The target was an Rrf2 family transcriptional regulator from Bacteroidota, possibly a single domain of the full protein. Its binding site brought together the N-terminal residues and a largely helical surface toward the C-terminus.

Target sequence: MFSKTFGYALRAATHVAIHGKDGKKVGLQELSQSLDIPHHFLGKIMQDLVRHGILDSIKGPSGGFYANNATDGTPVLDILKITDGSLIFSQCALGIKRCNAANPCPLHNDFAVCRDGMLQALSEKTIGMLAAQVESGDAYLAR

The starting design was a 72-residue minibinder with two helices joined by a loop: DEELEEELELLKMNLDMFKLLYQSMLQSGKNSPKILKAAEKMKNYMEEQVAEVEEEYERRERERRRRRERRS

A model of the two together, with the target as the first chain:
């Protein structure tokens, strides 16, 4: 279903939307430690987010990542497309070792029925909405 | 067993994300009862998968402990 890279990217973007605004910047080291994400892996993720215009960055020792005018309105689906590509949900939703050929029918049919609703929800949920939910304690993306 | 830990963390992340989407689908009012029921079934199945992997991890830990105790 969702890749590890997507989870990291979403958590990183949300963290910057909360803490990287109003002139504040969030460094790569701070992100890696706060989110418990490997530094090298996170560097690539953040470059992709900046390249796609979701976040901005400033180079140098006092530099870092920060939110821009597009950040809060960015759909979660856009993050998923960056990390997992355009063919998301085109295959079996549960590429988990425990899902096997003996039981593909119940989950396959249920996923097919709700797939478009899930994609619509991903397109409607934004980074700004997630940031608000995290700040109010209603979401657990910071783990 | 590192592989099993990574599988469990991935399953938990996917469950958390799916719960968030499921709540969004409920609140939007745009999804039929059939669609919401299918999403609920998927949520329940993912919860069962997390529980099964957690149980398997705990079983392997108990077996490793017994093997270490027998050698001492």
């Amino acid at each position: 279903m969702f890749s590890k890279t997507f989870g990291y990217a979403l958590r990183a973007a949300t963290h910057v939307a909360i803490h990287g605004k109003d002139g504040k910047k969030v460094g790569l080291q701070e992100l890696s430690q706060s989110l418990d994400i490997p530094h090298h892996f996170l560097g690539k993720i953040m470059q992709d987010l900046v390249r796609h215009g979701i976040l901005d960055s400033i180079k140098g020792p006092s530099g870092g990542f920060y939110a821009n005018n597009a950040t809060d309105g960015t759909p979660v689906l856009d993050i998923l497309k960056i990390t997992d590509g355009s063919l998301i949900f085109s295959q079996c939703a549960l590429g988990i070792k425990r899902c096997n050929a003996a039981n593909p029918c119940p989950l396959h049919n249920d996923f097919a029925v709700c797939r478009d609703g899930m994609l619509q929800a991903l397109s409607e949920k934004t980074i700004g909405m997630l940031a608000a939910q995290v700040e109010s304690g209603d979401a657990y993306l910071a783990r | 067993d590192e592989e099993l830990e990574e599988e469990l963390e991935l399953l938990k992340m996917n469950l958390d994300m799916f719960k968030l989407l499921y709540q969004s689908m409920l609140q939007s009012g745009k999804n039929s009862p059939k669609i919401l029921k299918a999403a609920e079934k998927m949520k329940n199945y993912m919860e069962e998968q997390v529980a099964e992997v957690e149980e398997e991890y705990e079983r392997r830990e108990r077996e490793r402990r017994r093997r270490r105790e027998r050698r001492s």

All structures were predicted, and effects on binding were judged from those models, not measured. Each step altered the template, meaning the best design up to that point.

## Step 1: L11R

The replacement L11R left predicted affinity essentially unchanged. Neither leucine nor arginine at this first-helix position touched the target consistently, so the added charge apparently had no partner. The starting design remained the template.

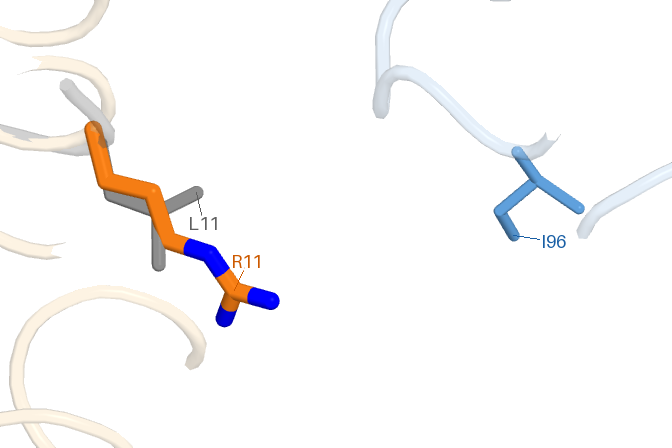
The binder's L11R replacement near target I96, with the old side chain in gray, the new in orange and target residues in blue. Here and below, any dashes link polar atoms that lie close in one sampled model; the text follows the consensus of the predictions, so the two can differ.

## Step 2: M17L, M25F and K30N

Together, M17L, M25F and K30N came out far behind in the prediction. In the template's first helix, M17 lay against target F2 and F6, and M25 against target G117 and M118, while K30 in the loop formed a salt bridge with target E124. Asparagine lacks the charge for that bridge, but the variant could not be placed reliably, and no single cause could be identified.

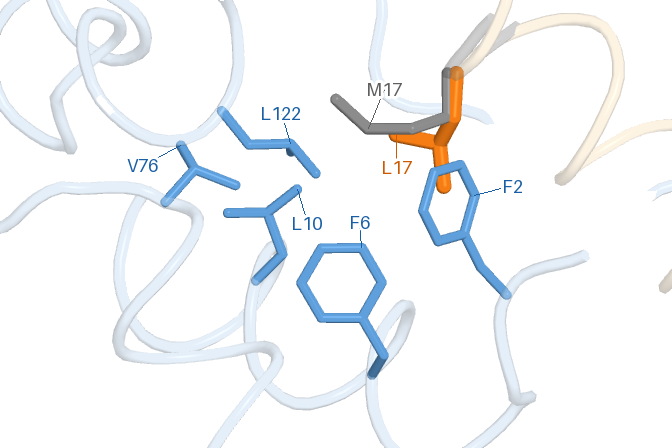
The binder's M17L replacement with target F2, F6, L10, V76 and L122.

## Step 3: N14V

N14V alone was expected to reduce affinity sharply. In the first helix, N14 had rested against target F2 and hydrogen-bonded to its backbone. Valine has no polar group to make that bond, which may explain why the model found no convincing binding arrangement.

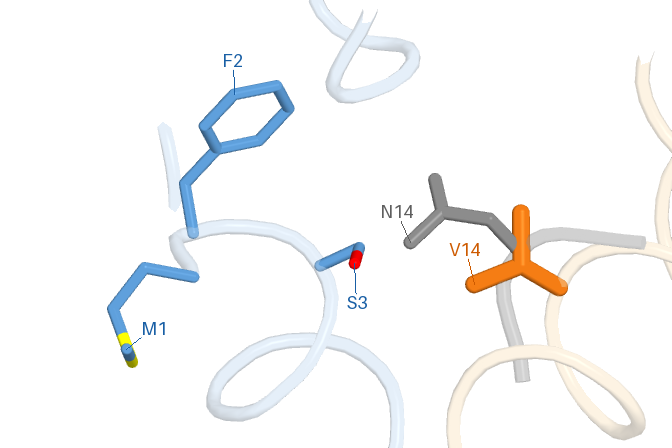
The binder's N14V replacement beside target M1, F2 and S3.

## Step 4: D16W, M25H and M42T

With D16W, M25H and M42T, the design was less likely to bind, by the model. Unlike D16, W16 reached the target, touching R11 and Y140 and hydrogen-bonding to the Y140 backbone. However, H25 traded target G117 and M118 for A121, and T42, in the second helix, traded target D110 and F111 for L107. The salt bridge from binder K30 also disappeared. Losing both methionines plausibly outweighed the new contacts, though their effects were not separated.

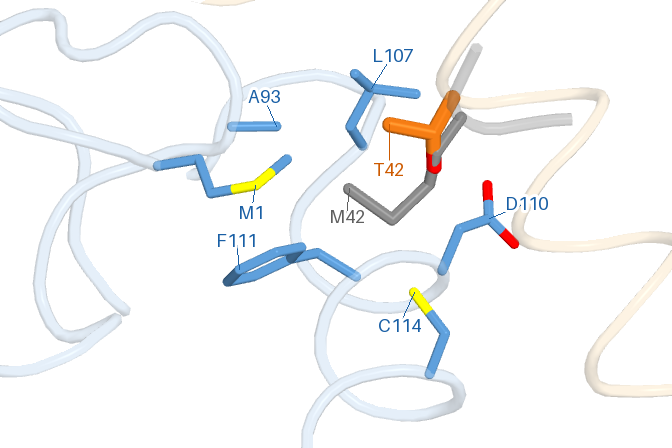
The binder's M42T replacement with target M1, A93, L107, D110, F111 and C114.

## Step 5: M25S

The single replacement M25S was expected to hurt greatly, and it yielded no dependable complex. Methionine had covered target G117 and M118. Glycine leaves room on a helix surface for a neighbouring side chain, and the short, polar serine probably could not fill it.

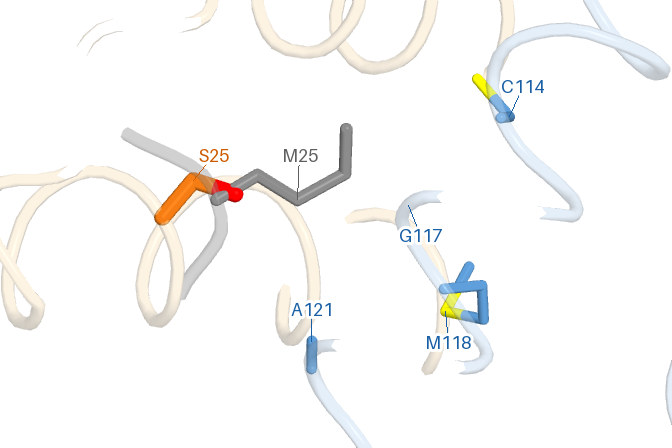
The binder's M25S replacement facing target C114, G117, M118 and A121.

## Step 6: N14G, K41R and E52D

The design carrying N14G, K41R and E52D fell far behind in the prediction, with its position on the target unresolved. In the second helix, K41 had formed a salt bridge with target D110, and E52 had made no lasting contact. Both replacements conserved charge, whereas glycine removed the side chain that bonded to target F2. N14G was therefore the likeliest cause, though it was not tested alone.

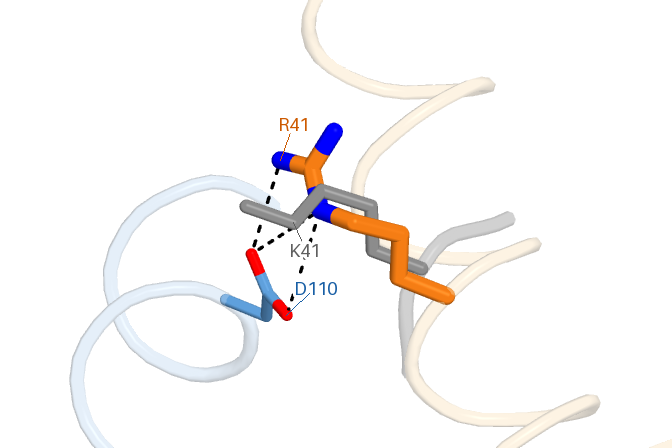
The binder's K41R replacement beside target D110.

## Step 7: M25Y

M25Y made the design much less likely to bind, by the model, which again settled on no reliable arrangement. Since a larger side chain fared as poorly as a smaller one, the surface at target G117 and M118 appeared to favor the slender, flexible, nonpolar shape of methionine.

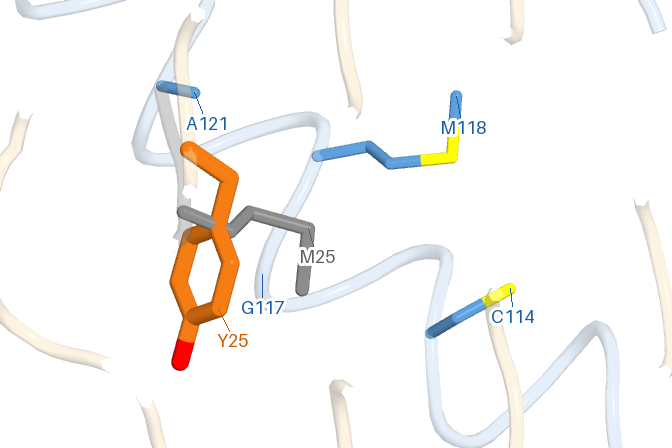
The binder's M25Y replacement facing target C114, G117, M118 and A121.

## Step 8: E3Q, L10S and N14T

A large drop in affinity was expected from E3Q, L10S and N14T. Binder position 3 stayed clear of the target. L10 had lain against target K4, whereas S10 only grazed target F2 and K4. T14 kept the hydrogen bond to the F2 backbone but no longer packed against that residue, and binder M13 lost F2 as well. The bond alone thus seemed insufficient, although the thinner packing at position 10 may have shared the blame.

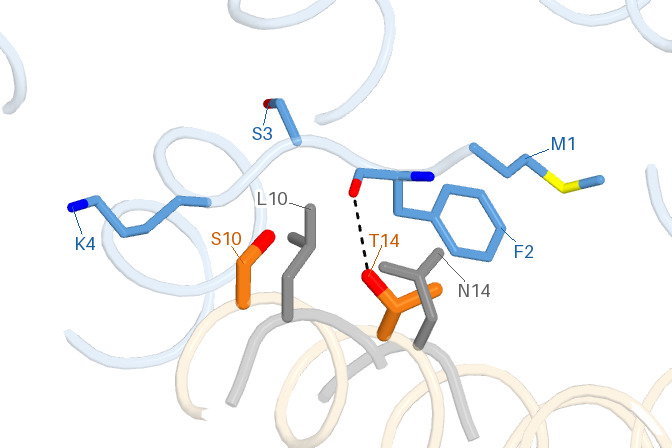
The binder's N14T and L10S replacements with target M1, F2, S3 and K4.

## Step 9: M17L

On its own, M17L made no appreciable difference to the prediction and was not retained. Leucine, similarly sized and nonpolar, met target F2 and F6 as methionine had. The loss in step 2 therefore more probably arose from M25F, K30N or the combination.

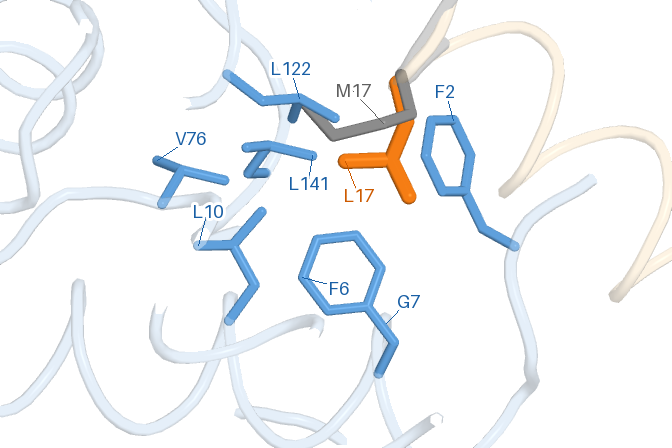
The binder's M17L replacement with target F2, F6, G7, L10, V76, L122 and L141.

## Step 10: L10M, L21Y and A39G

Combining L10M, L21Y and A39G was expected to reduce affinity severely. Binder L10 had touched target K4, L21 had nestled among target F2, A121 and L122, and A39 had met target C114. Tyrosine may have crowded the leucine's nonpolar niche, and glycine may have loosened the second helix, but without a credible model of the complex these remained conjectures.

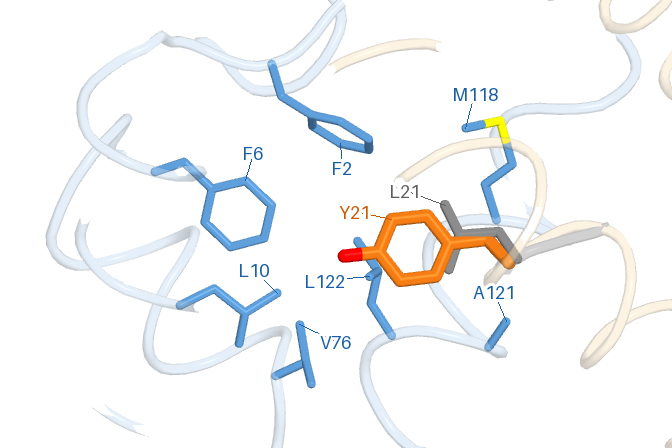
The binder's L21Y replacement with target F2, F6, L10, V76, M118, A121 and L122.

## Step 11: K41R

K41R by itself came out level with the template in the prediction and was set aside. Arginine preserved both the packing and the salt bridge with target D110. Either positive side chain appeared adequate, which strengthened the case against N14G in step 6.

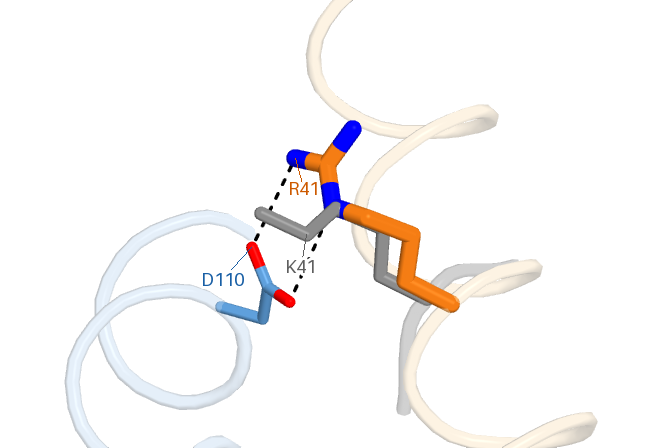
The binder's K41R replacement opposite target D110.

## Step 12: Y45A

Y45A was expected to enhance affinity, and this design became the template. In the second helix, tyrosine had touched target L94 and L107, while alanine kept only L107. Other binder residues made up the difference: L11 reached target L94, M46 reached target A93, and Q49 hydrogen-bonded to the L94 backbone. The bulky ring had possibly been holding the binder away from this target loop.

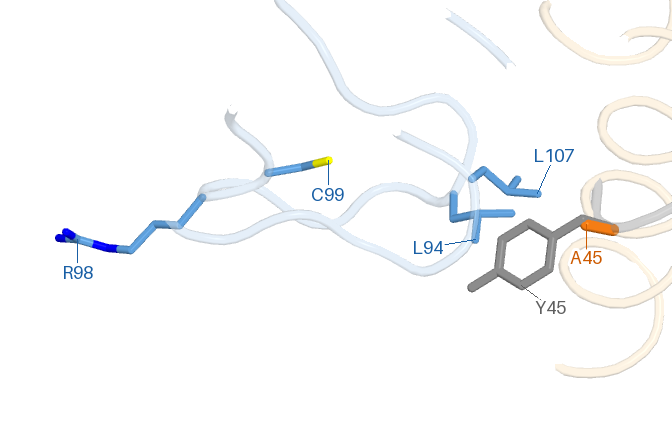
The binder's Y45A replacement with target L94, R98, C99 and L107.

## Step 13: E9D, F18M and S24H

E9D, F18M and S24H together came out ahead in the prediction, and all were carried into the new template. All lay in the first helix. Position 9 made no regular contact before or after, and M18 met target M1 and M118 as F18 had. Where S24 had merely brushed target A121, H24 lay against A121, E124 and K125 and hydrogen-bonded to E124, although binder L20 lost its contact with K125. Histidine's longer reach and polar ring offered the most plausible explanation, but its contribution was not isolated.

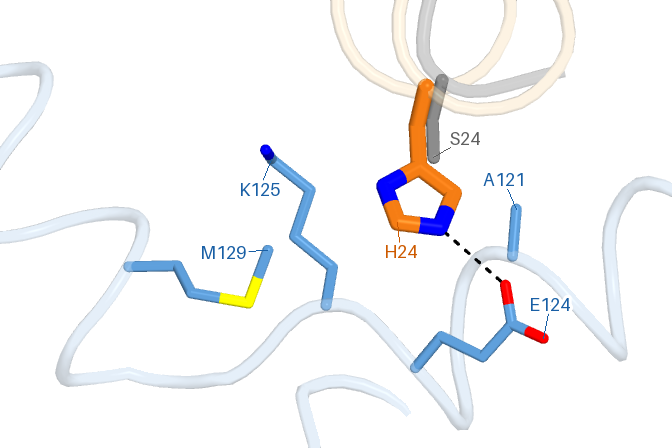
The binder's S24H replacement with target A121, E124, K125 and M129.

## Step 14: N14L

N14L was expected to hurt considerably. Leucine still touched target F2 but could not hydrogen-bond to its backbone. Despite some new contacts elsewhere, binder L11, M13 and M18 lost target L94, F2 and M1, respectively. Of the residues tried at position 14, only asparagine was seen to supply both packing and the bond, suggesting that the site needed them together.

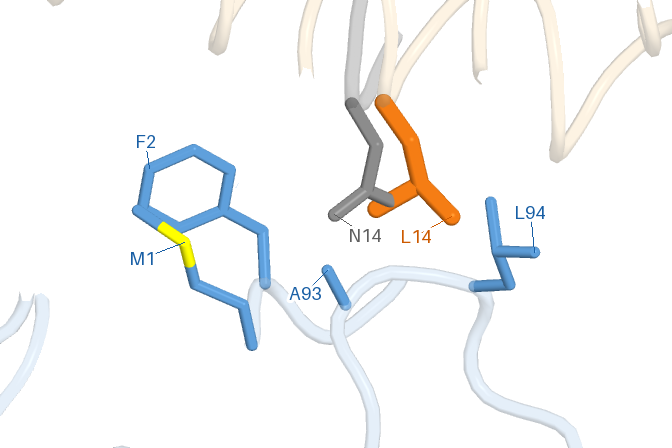
The binder's N14L replacement with target M1, F2, A93 and L94.

## Step 15: K12R, M13F and K30R

Predicted affinity scarcely moved with K12R, M13F and K30R, so the template stood. Binder position 12 remained out of steady contact. M13 had touched target F2 and G7, whereas F13 touched target F6, G7 and L10. R30 kept the salt bridge with target E124 but lost the packing, and binder E6 gained a salt bridge with target K4. These exchanges apparently balanced out.

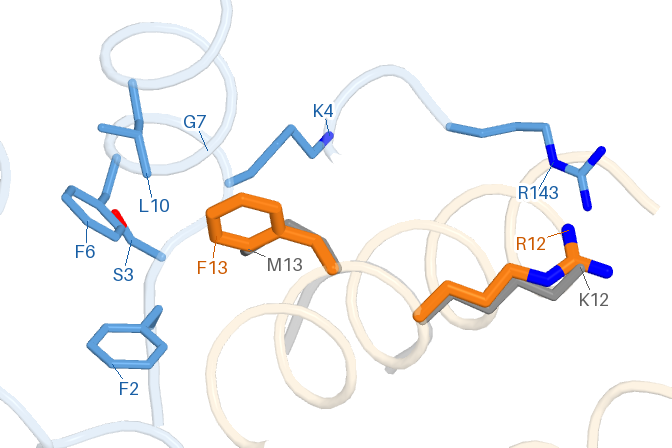
The binder's M13F and K12R replacements with target F2, S3, K4, F6, G7, L10 and R143.

## Step 16: D16N

D16N was expected neither to help nor to hurt, and it was not kept. Aspartate had only skimmed target Y140, while asparagine, whose amide can donate a hydrogen bond, bonded to its backbone. Binder L20 also gained contact with target K125 and L130. The contacts did not explain the absence of a benefit.

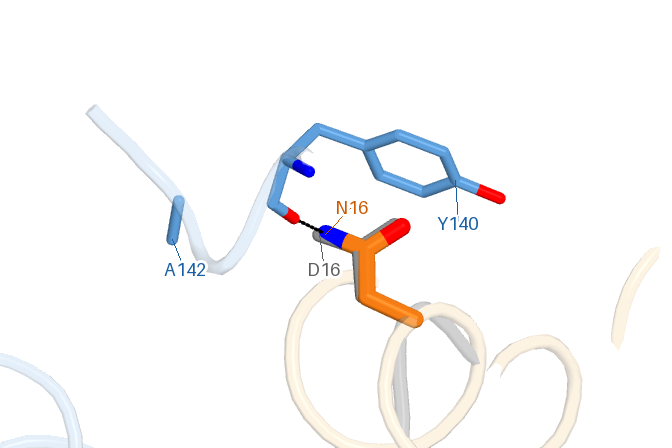
The binder's D16N replacement near target Y140 and A142.

## Step 17: M13F, K30R and I35K

With M13F, K30R and I35K, the design was about as likely to bind as the template, by the model, and did not displace it. F13 again left target F2, touching F6, G7, L10 and now L141, and R30 maintained the bridge to target E124. In the second helix, I35 had met target C114, whereas K35 met V113. Lysine's hydrocarbon stem may have substituted for isoleucine's nonpolar surface.

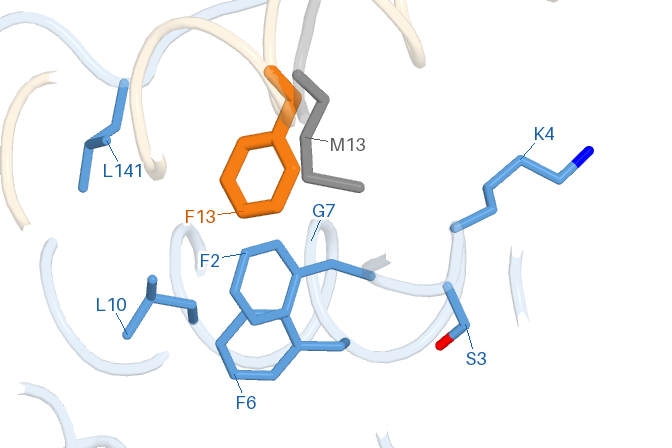
The binder's M13F replacement with target F2, S3, K4, F6, G7, L10 and L141.

## Step 18: M25F, S28N and K34R

M25F, S28N and K34R put the design far behind in the prediction. Their own contacts were unchanged: position 25 met target G117 and M118, position 28 grazed target E124, and position 34 met target V113. Nearby, binder M18 lost target M118, L21 exchanged target A121 for M118, and A39 lost target C114. The rigid phenylalanine may have displaced its neighbours, in keeping with the other results at position 25, but it was never tested alone.

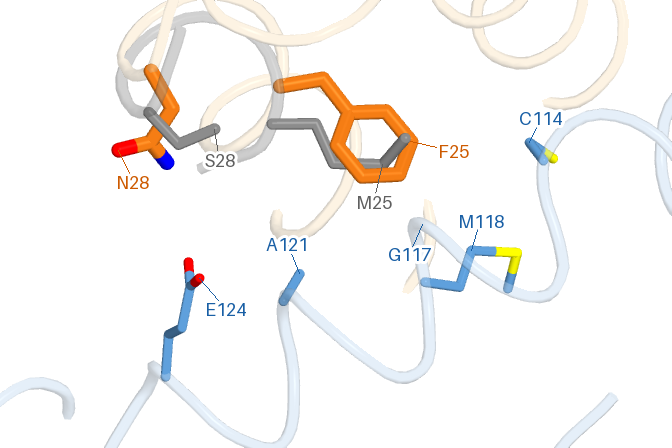
The binder's M25F and S28N replacements with target C114, G117, M118, A121 and E124.

## The final design and the target's preferences

The best design was the template from step 13, carrying E9D, F18M, S24H and Y45A. It came out far ahead of the starting design in the prediction, with a confidently modelled interface.

Final sequence: DEELEEELDLLKMNLDMMKLLYQHMLQSGKNSPKILKAAEKMKNAMEEQVAEVEEEYERRERERRRRRERRS

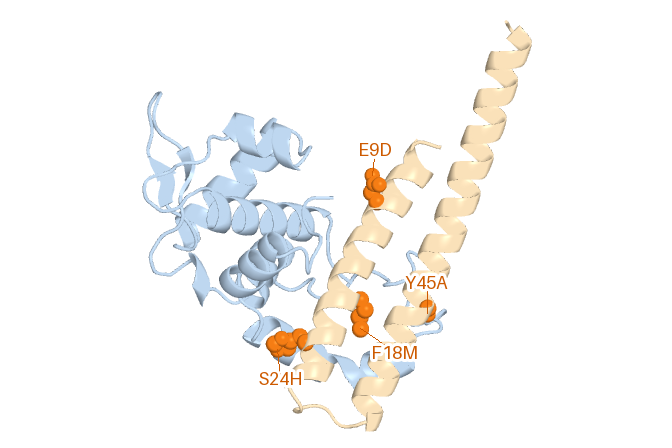
The final complex, with the target in pale blue, the binder in pale orange and side chains differing from the start as orange spheres.

The predictions favored a first binder helix with asparagine at position 14, packing against target F2 and bonding to its backbone, and methionine at 25, covering target G117 and M118. Around these they favored nonpolar side chains: methionine or leucine at 17, methionine or phenylalanine at 13 and 18, and, less certainly, leucine at 10 and 21. Histidine at 24, bonded to target E124, was favored as part of a combination.

In the binder's loop and second helix, lysine or arginine served at 30 and 41, opposite target E124 and D110. Alanine was preferred to tyrosine at 45, probably because it let neighbours reach target A93 and L94, and methionine at 42 seemed worth keeping against target D110 and F111. The changes to avoid, by the model, were replacing N14, putting a small polar or aromatic residue at 25, and restoring the bulky tyrosine at 45.